# Shaping a minibinder for a Motilimonas DUF6572 protein

## The starting design and how it sits

The starting design is a 71-residue minibinder that lays a strand and a helix against its target, a DUF6572 domain-containing protein from Motilimonas. All structures and binding effects here are computed, not measured, and may be mistaken.

Target sequence: MSIEQIDQIDLISIDQANETLVLTILDTLPWDDEDVHLFALQCKINKYLDFIKTGEVYQAEPEAQGMRMAIELICKYRPHQAATEFLAKVETMLYDDTRVKFNYGPNLSTGYLDADS

Starting binder sequence: QAFRIIMRNPDPEGSVFYLSSRLAVLSPEEGRELLEQIVRSFEEKGLLDELIKYLEQLKEDEAFRAFLRRQ

Modelled complex:
Amino acid sequence: MSIEQIDQIDLISIDQANETLVLTILDTLPWDDEDVHLFALQCKINKYLDFIKTGEVYQAEPEAQGMRMAIELICKYRPHQAATEFLAKVETMLYDDTRVKFNYGPNLSTGYLDADS
Amino acid sequence: QAFRIIMRNPDPEGSVFYLSSRLAVLSPEEGRELLEQIVRSFEEKGLLDELIKYLEQLKEDEAFRAFLRRQ
């Protein structure tokens, strides 16, 4: 449900001990329509990146000034090969272009679920 | 140590999903603080009933059950 709201930031977490602000994308959708899913993720990631690049993140959370920035994607269902390749490219491009760390992976309690395997 | 969250999108399904993931690695005290922040955020937006509905889906989640036993 949350990645269908492509113009919204789902959750911000501030880890003071590590001086890191994390913007979290919560992806609970299965991968049965992979092209639609990837398009939504691309839009969501671009929204998150714009939130950082325009400085809106500092207006929302002034204490974030000077912190490291990360975007975290948590997926309920296991992404297929095309999605995994896309996410790997995002990780490289975001860090190379903006120094924003991008991480993706499963729910740490359940791991990935497989809706269509 | 100081961990603070800001719910920008009060999506109960996503928030409960996030909670279960974090409870797998947080200390009992950190987990309680996270849950309190989530509950407060949804209560302030008038969406507490929706959050409770999705929290019920965690009743068989091992991380959530372990967290509750430590409270």
């Amino acid at each position: 449900m949350s990645i269908e709201q492509i113009d919204q930031i789902d959750l911000i977490s501030i880890d003071q001990a590590n001086e890191t602000l994390v913007l979290t994308i919560l992806d609970t959708l299965p991968w049965d329509d992979e092209d639609v899913h990837l398009f939504a993720l691309q839009c969501k990631i671009n929204k998150y990146l714009d939130f950082i690049k325009t400085g809106e993140v500092y207006q929302a959370e002034p204490e974030a000034q000077g912190m490291r920035m990360a975007i975290e994607l948590i997926c309920k269902y296991r992404p297929h090969q095309a999605a995994t390749e896309f996410l790997a490219k995002v990780e490289t491009m975001l860090y190379d272009d903006t120094r924003v760390k991008f991480n993706y992976g499963p729910n740490l309690s359940t791991g990935y679920l497989d809706a269509d395997s | 140590q100081a961990f603070r969250i800001i719910m920008r999108n009060p999506d109960p399904e996503g928030s409960v999903f996030y909670l279960s993931s974090r409870l797998a690695v947080l200390s009992p005290e950190e987990g309680r603080e996270l849950l309190e922040q989530i509950v407060r955020s949804f209560e302030e937006k008038g969406l507490l009933d929706e959050l409770i509905k999705y929290l019920e889906q965690l009743k068989e989640d091992e991380a959530f059950r372990a967290f509750l036993r430590r409270q």

Target residues are always marked as such; all others belong to the binder. Along the strand and the following loop, Arg4, Ile6 and Arg8 form backbone hydrogen bonds with target Ile14, Ile12 and Asp10, respectively. On the first helix, Phe17 and Tyr18 cover a largely nonpolar patch around target Leu26 and Ile74, while Ser20, Ser21 and Ala24 meet the target's Asn107 to Ser109 loop.

Each mutant is built on and compared with the template, meaning the best design so far.

## The strand and the first helix

Which way do Met7 to Arg and Asp11 to Glu shift affinity? Downward, by prediction. Met7 rests against target Leu11, whereas Arg7 contacts and hydrogen-bonds to target Ile12. Glu11, like Asp11, only brushes the target. Arg4 also loses its salt bridge to target Glu61, suggesting that the strand settles less favorably.

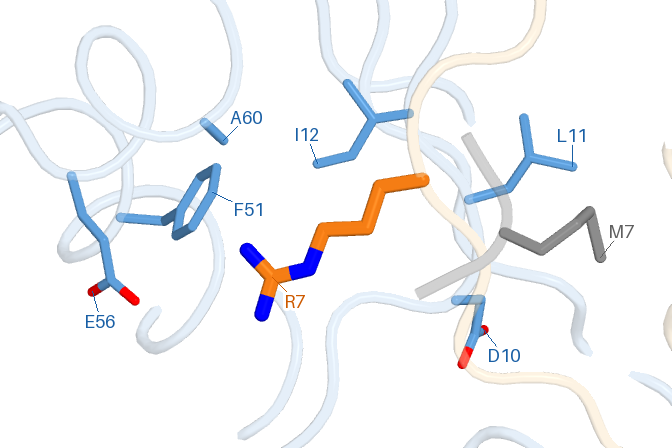
Met7 to Arg near target Leu11 and Ile12, with the old side chain gray, the new one orange and target residues blue. Dashes in these pictures mark polar contacts in a single prediction; the text counts only contacts that most of the models share.

Is the mutant with Ala2 to Arg and Glu13 to Phe affinity-enhancing, affinity-reducing or neutral? Strongly affinity-reducing, as modelled. Arg2 keeps the backbone bond to target Gln16 and adds a salt bridge to target Asp15. Phe13 leans on target Thr28, which Glu13 only grazes, while Phe17 loses target Cys75. These contacts do not explain so large a drop.

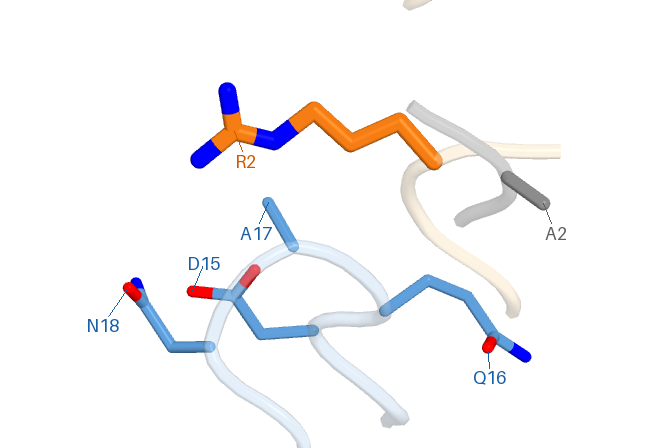
Ala2 to Arg beside target Asp15, Gln16 and Ala17.

Any binding penalty or bonus from Arg4 to Ser and Ala24 to Leu? A large predicted penalty. Ser4 preserves the strand's backbone bond but cannot replace arginine's salt bridges to target Glu61 and Glu63. On the helix, the bulkier Leu24 keeps target Ser109 but loses target Leu108, as do Ser21 and Val25. Either substitution could be responsible.

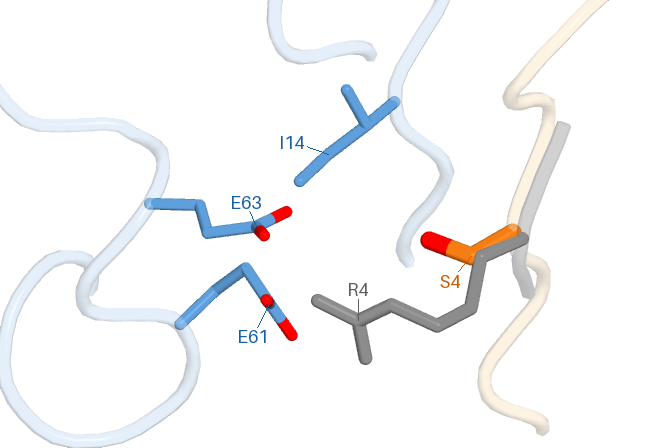
Arg4 to Ser beside target Ile14, Glu61 and Glu63.

In which direction do Ala2 to Ser and Ser15 to Ala move affinity? Upward; computed affinity rises, and this mutant becomes the template. Ser2 makes the same backbone bond to target Gln16, and position 15 still only skims target Leu26, so the contacts offer no explanation. Alanine's preference for helices might steady the first helix, but neither substitution is tested alone.

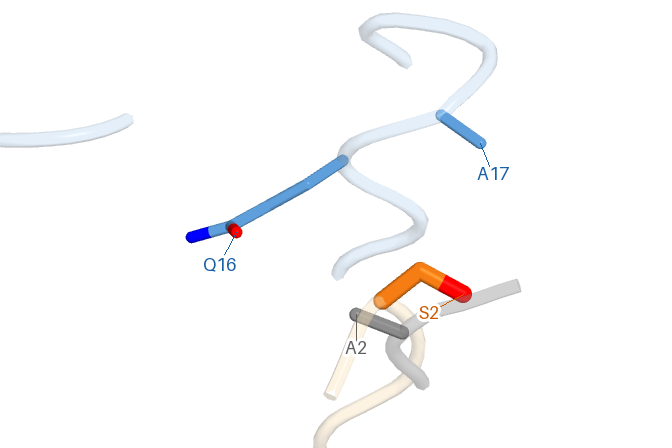
Ala2 to Ser beside target Gln16 and Ala17.

Do Ile5 to Val, Phe17 to Leu, Asp49 to Glu and Glu62 to Pro enhance affinity, reduce it or leave it alone? They are predicted to enhance it, and all four join the template. Leu17 keeps target Ile74, Lys76 and Asn107 and adds target Leu26, giving up target Thr28, Cys75 and a hydrogen bond to target Asn107. Glu13 now reaches target Thr28 and forms a salt bridge with target Lys76, perhaps because leucine leaves more room.

On the strand, position 5 moves from target Ser13 to the nonpolar target Leu11. Pro62 gains a faint touch on target Ser109 and Thr110, and position 49 stays out of contact. No single substitution can claim the gain.

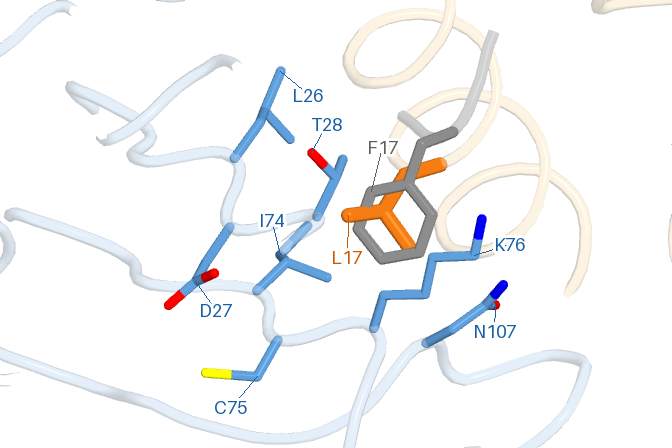
Phe17 to Leu among target Leu26, Thr28, Ile74, Lys76 and Asn107.

Is there a binding cost or benefit to Ser2 to Asn, Phe3 to Leu, Arg4 to Phe and Tyr18 to Glu? A heavy cost is expected. Positions 2 and 3 have little contact to lose, but Phe4 forfeits both salt bridges. Glu18 loses tyrosine's contacts with target Thr24 and Ile74 and places a charge against target Leu11 and Leu26, probably a poor match. Ile6 also loses its packing.

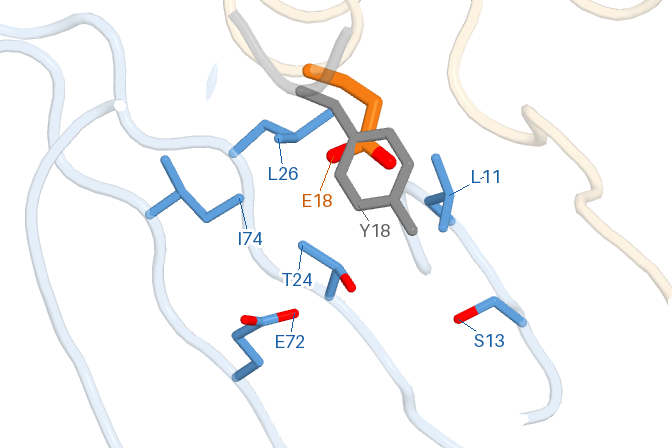
Tyr18 to Glu among target Leu11, Thr24, Leu26 and Ile74.

## The loop after the strand and the surface around target Ser109

Where does affinity go with Arg8 to Trp and Ala63 to Lys? Sharply downward, in the model. Arg8 lies against target Ile9, Ile12 and Phe51 and bonds to the backbone of target Asp10; Trp8 exchanges all this for target Leu11. Asn9 loses hydrogen bonds too, and Lys63 gives up alanine's bond to target Ser109. Both new side chains may be the wrong shape for their sites.

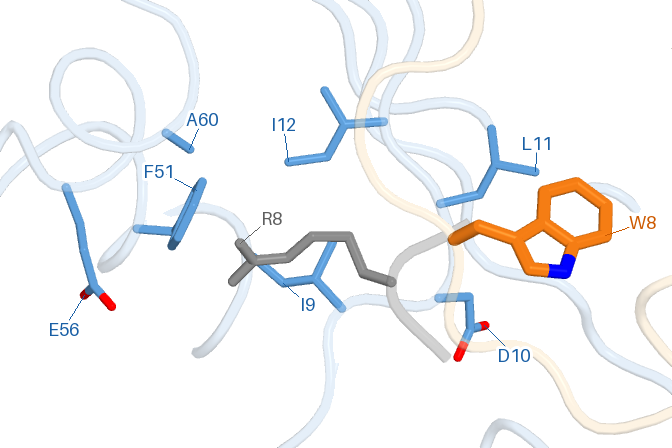
Arg8 to Trp near target Ile9, Leu11, Ile12 and Phe51.

Does the pair Asp11 to Lys and Pro62 to Asn count as enhancing, reducing or neutral? Predicted affinity is reduced. In this template, Asp11 hydrogen-bonds to the backbone of target Ser2, whereas Lys11 merely grazes target Gln5, plausibly because its side chain cannot accept that bond. Asn62 loses proline's light contact, and Ile6 loses its packing.

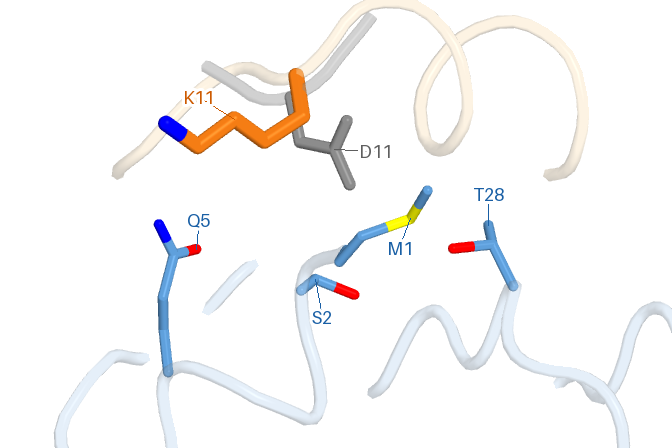
Asp11 to Lys near target Met1, Ser2 and Gln5.

Any penalty or bonus from Ser21 to Trp and Pro62 to Leu? A large penalty in computed binding. Ser21 hydrogen-bonds with target Asn107 and Leu108. Trp21 touches more surface, including target Ile74 and Pro106, but makes neither bond, and Ser20 loses its own bond to target Asn107. Leu62 makes no steady contact. Extra bulk seems a poor exchange for this polar network.

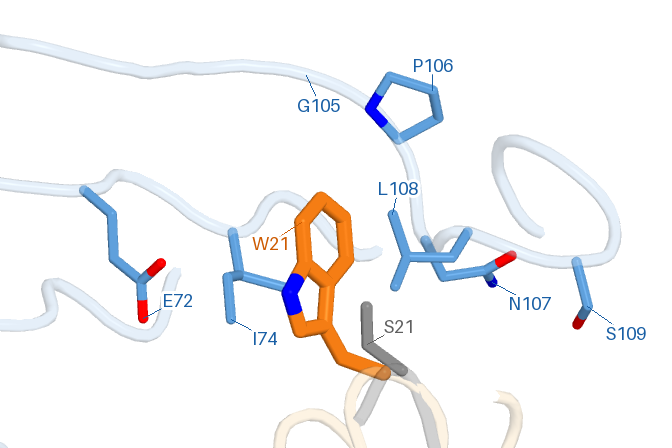
Ser21 to Trp beside target Ile74, Pro106, Asn107 and Leu108.

Which way does affinity move with Asp11 to Ser and Ala63 to Leu? It is predicted to drop. The shorter Ser11 loses the bond to target Ser2, and the larger Leu63 loses both bonding and packing with target Ser109. Asn9 also sheds hydrogen bonds to target Gln5 and Asp10, so two separate parts of the interface appear to loosen.

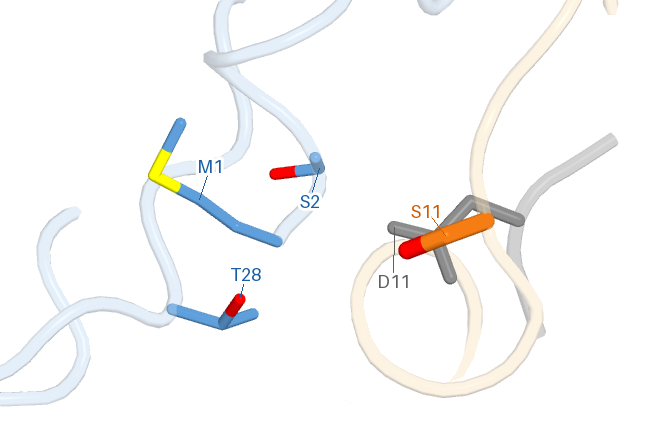
Asp11 to Ser near target Met1, Ser2 and Thr28.

## Along the first helix

Are Glu13 to Arg and Ala15 to Gly together affinity-enhancing, affinity-reducing or neutral? Affinity-reducing, by prediction. Glu13 pairs with target Lys76 and touches target Thr28; Arg13 turns to target Met1 instead, as charge repulsion might encourage. Gly15 loses a slight contact with target Leu26 and may make the helix more flexible. Asp11 also parts from target Ser2.

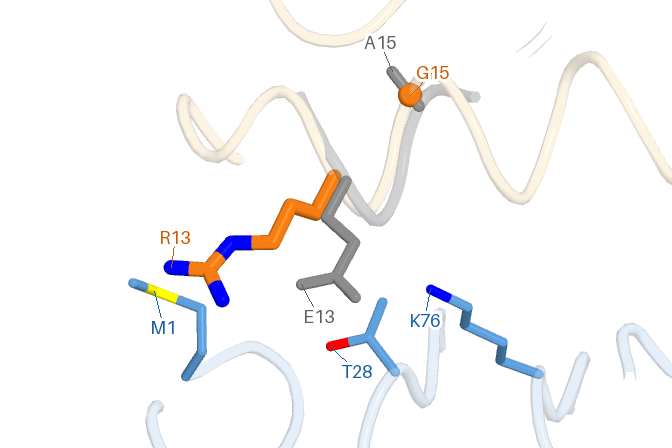
Glu13 to Arg and Ala15 to Gly, with target Met1, Thr28 and Lys76.

Does binding gain or lose from Glu13 to Leu and Ser20 to Tyr? It loses heavily, as modelled. Uncharged Leu13 cannot keep the salt bridge to target Lys76 and scarcely reaches target Thr28. Tyr20 trades serine's hydrogen bond to target Asn107 for contact with target Leu113. The new packing apparently cannot make up for the lost polar pairings.

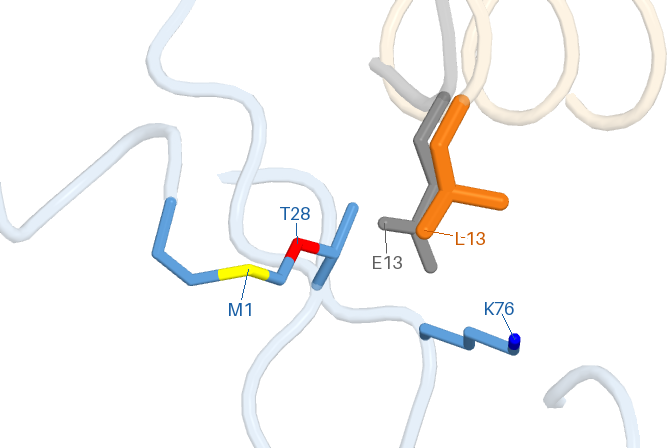
Glu13 to Leu near target Met1, Thr28 and Lys76.

## Across the strand, loops and helices

How does affinity shift with Arg4 to Tyr, Ile6 to Leu, Ala24 to Leu and Asp61 to Ser? Steeply downward, by prediction. Tyr4 hydrogen-bonds to target Glu61 but lacks arginine's salt bridges. Leu6 keeps its backbone bond yet loses packing with target Ile12, Ile14 and Glu61, hinting that side-chain branching matters. Leu24 again loses target Leu108, and Ser61 drops the bond to target Ser109, so the cause may be shared.

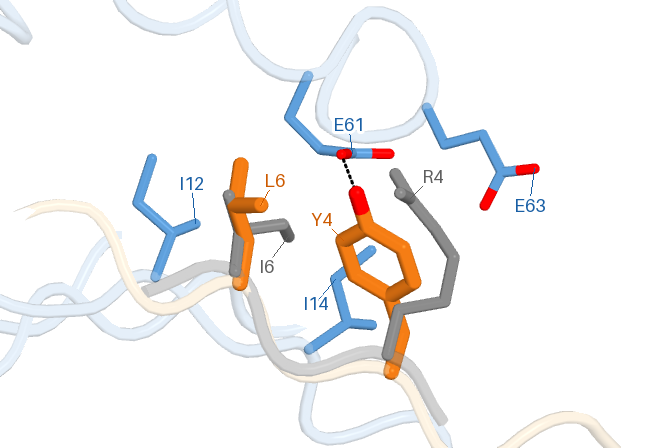
Arg4 to Tyr and Ile6 to Leu beside target Ile12, Ile14, Glu61 and Glu63.

How would you classify the mutant with Arg4 to Tyr, Ile6 to Leu, Asn9 to Asp and Leu17 to Arg? Strongly affinity-reducing in the prediction, with a placement too uncertain to read new contacts from. Judging from the template, Asp9 would face the like charge of target Asp10, and Arg17 would bring positive charge to a nonpolar patch beside target Lys76. Both could compound the strand changes.

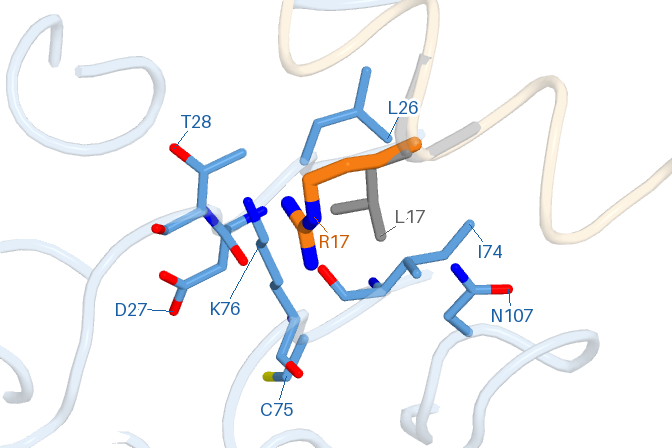
Leu17 to Arg, with the mutant laid onto the template's pose, near target Leu26, Ile74 and Lys76.

Any binding penalty or bonus from Gly14 to Trp, Leu17 to Asn, Ala24 to Phe and Ala63 to Lys? A large computed penalty. Trp14 adds packing on target Asp10, Leu11 and Leu26, but polar Asn17 gives up leucine's close contacts around target Ile74. Phe24 exchanges target Leu108 for target Thr110, and Lys63 leaves target Ser109. The larger side chains may displace more useful contacts than they create.

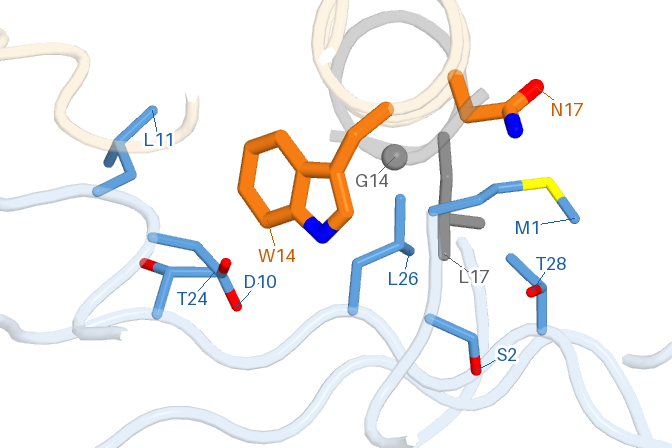
Leu17 to Asn and Gly14 to Trp near target Asp10, Leu11, Leu26 and Thr28.

Do Arg8 to Asn, Asp11 to Thr, Glu13 to Pro and Asp61 to Ala enhance, reduce or preserve affinity? They are expected to reduce it greatly. Asn8, perhaps too short, loses arginine's packing around target Phe51 along with the backbone bond to target Asp10. The other three give up polar links to target Ser2, Lys76 and Ser109, respectively. Met7 gains contacts, apparently without compensating.

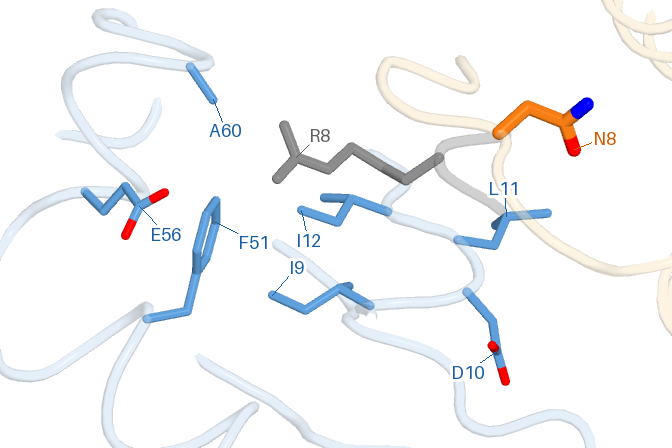
Arg8 to Asn near target Ile9, Asp10, Ile12 and Phe51.

In which direction do Arg4 to Tyr and Arg8 to Lys take affinity? Downward, as computed. Tyr4 touches target Glu61 but loses the salt bridges and the backbone bond to target Ile14. Lys8 retains a positive charge yet leaves arginine's site, only brushing target Gln8. Ile6 and Asn9 lose contacts too, suggesting that the strand and loop slip together.

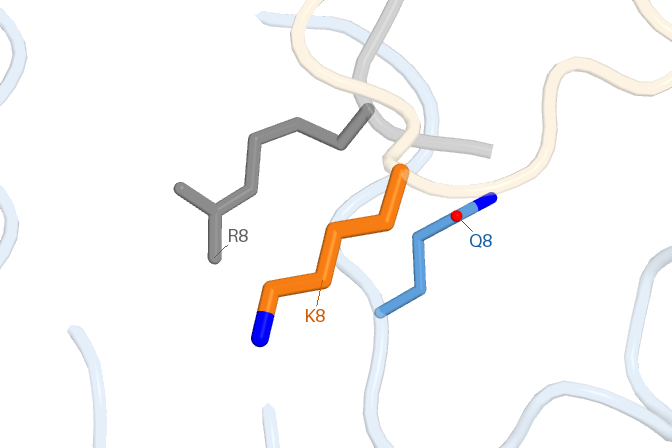
Arg8 to Lys near target Gln8, with the template laid onto the mutant's pose.

## The whole interface

The best design overall carries Ala2 to Ser, Ile5 to Val, Ser15 to Ala, Phe17 to Leu, Asp49 to Glu and Glu62 to Pro. It is predicted to be far better than the starting design, and its interface is modelled with confidence.

Final binder sequence: QSFRVIMRNPDPEGAVLYLSSRLAVLSPEEGRELLEQIVRSFEEKGLLEELIKYLEQLKEDPAFRAFLRRQ

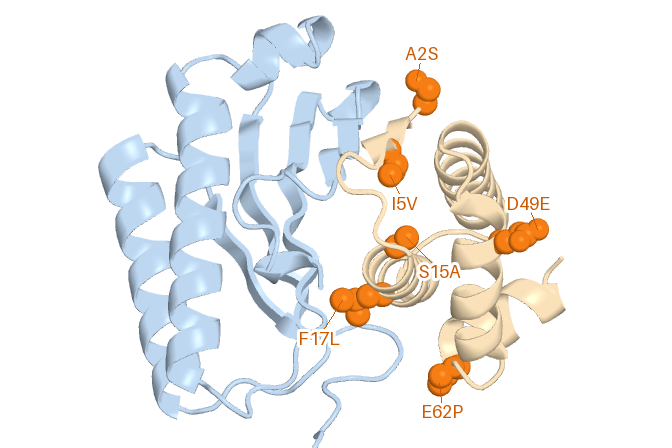
The final complex, with the target pale blue, the binder pale orange and side chains that differ from the start as orange spheres.

## What this target wants from a binder

Every mutant combines substitutions, so preferences at single positions are inferences. The predictions favor a strand and loop paired with the backbone of target Asp10, Ile12 and Ile14. Along that stretch, they favor positive Arg4 facing target Glu61 and Glu63, branched nonpolar Ile6, and long Arg8 reaching target Phe51, with Asn9 and Asp11 supplying hydrogen bonds.

On the first helix, they favor acidic Glu13 opposite target Lys76, with nonpolar Leu17 and aromatic Tyr18 covering target Leu26 and Ile74. The target's Asn107 to Ser109 loop appears to suit compact partners: Ser20, Ser21 and Asp61 for hydrogen bonding, and Ala24 and Ala63 for close packing.

The predictions argue against removing the salt bridges, putting charged or strongly polar side chains at positions 17 and 18, and adding bulk at positions 20, 21, 24 and 63. They also discourage buying new contact area at the price of the existing hydrogen bonds.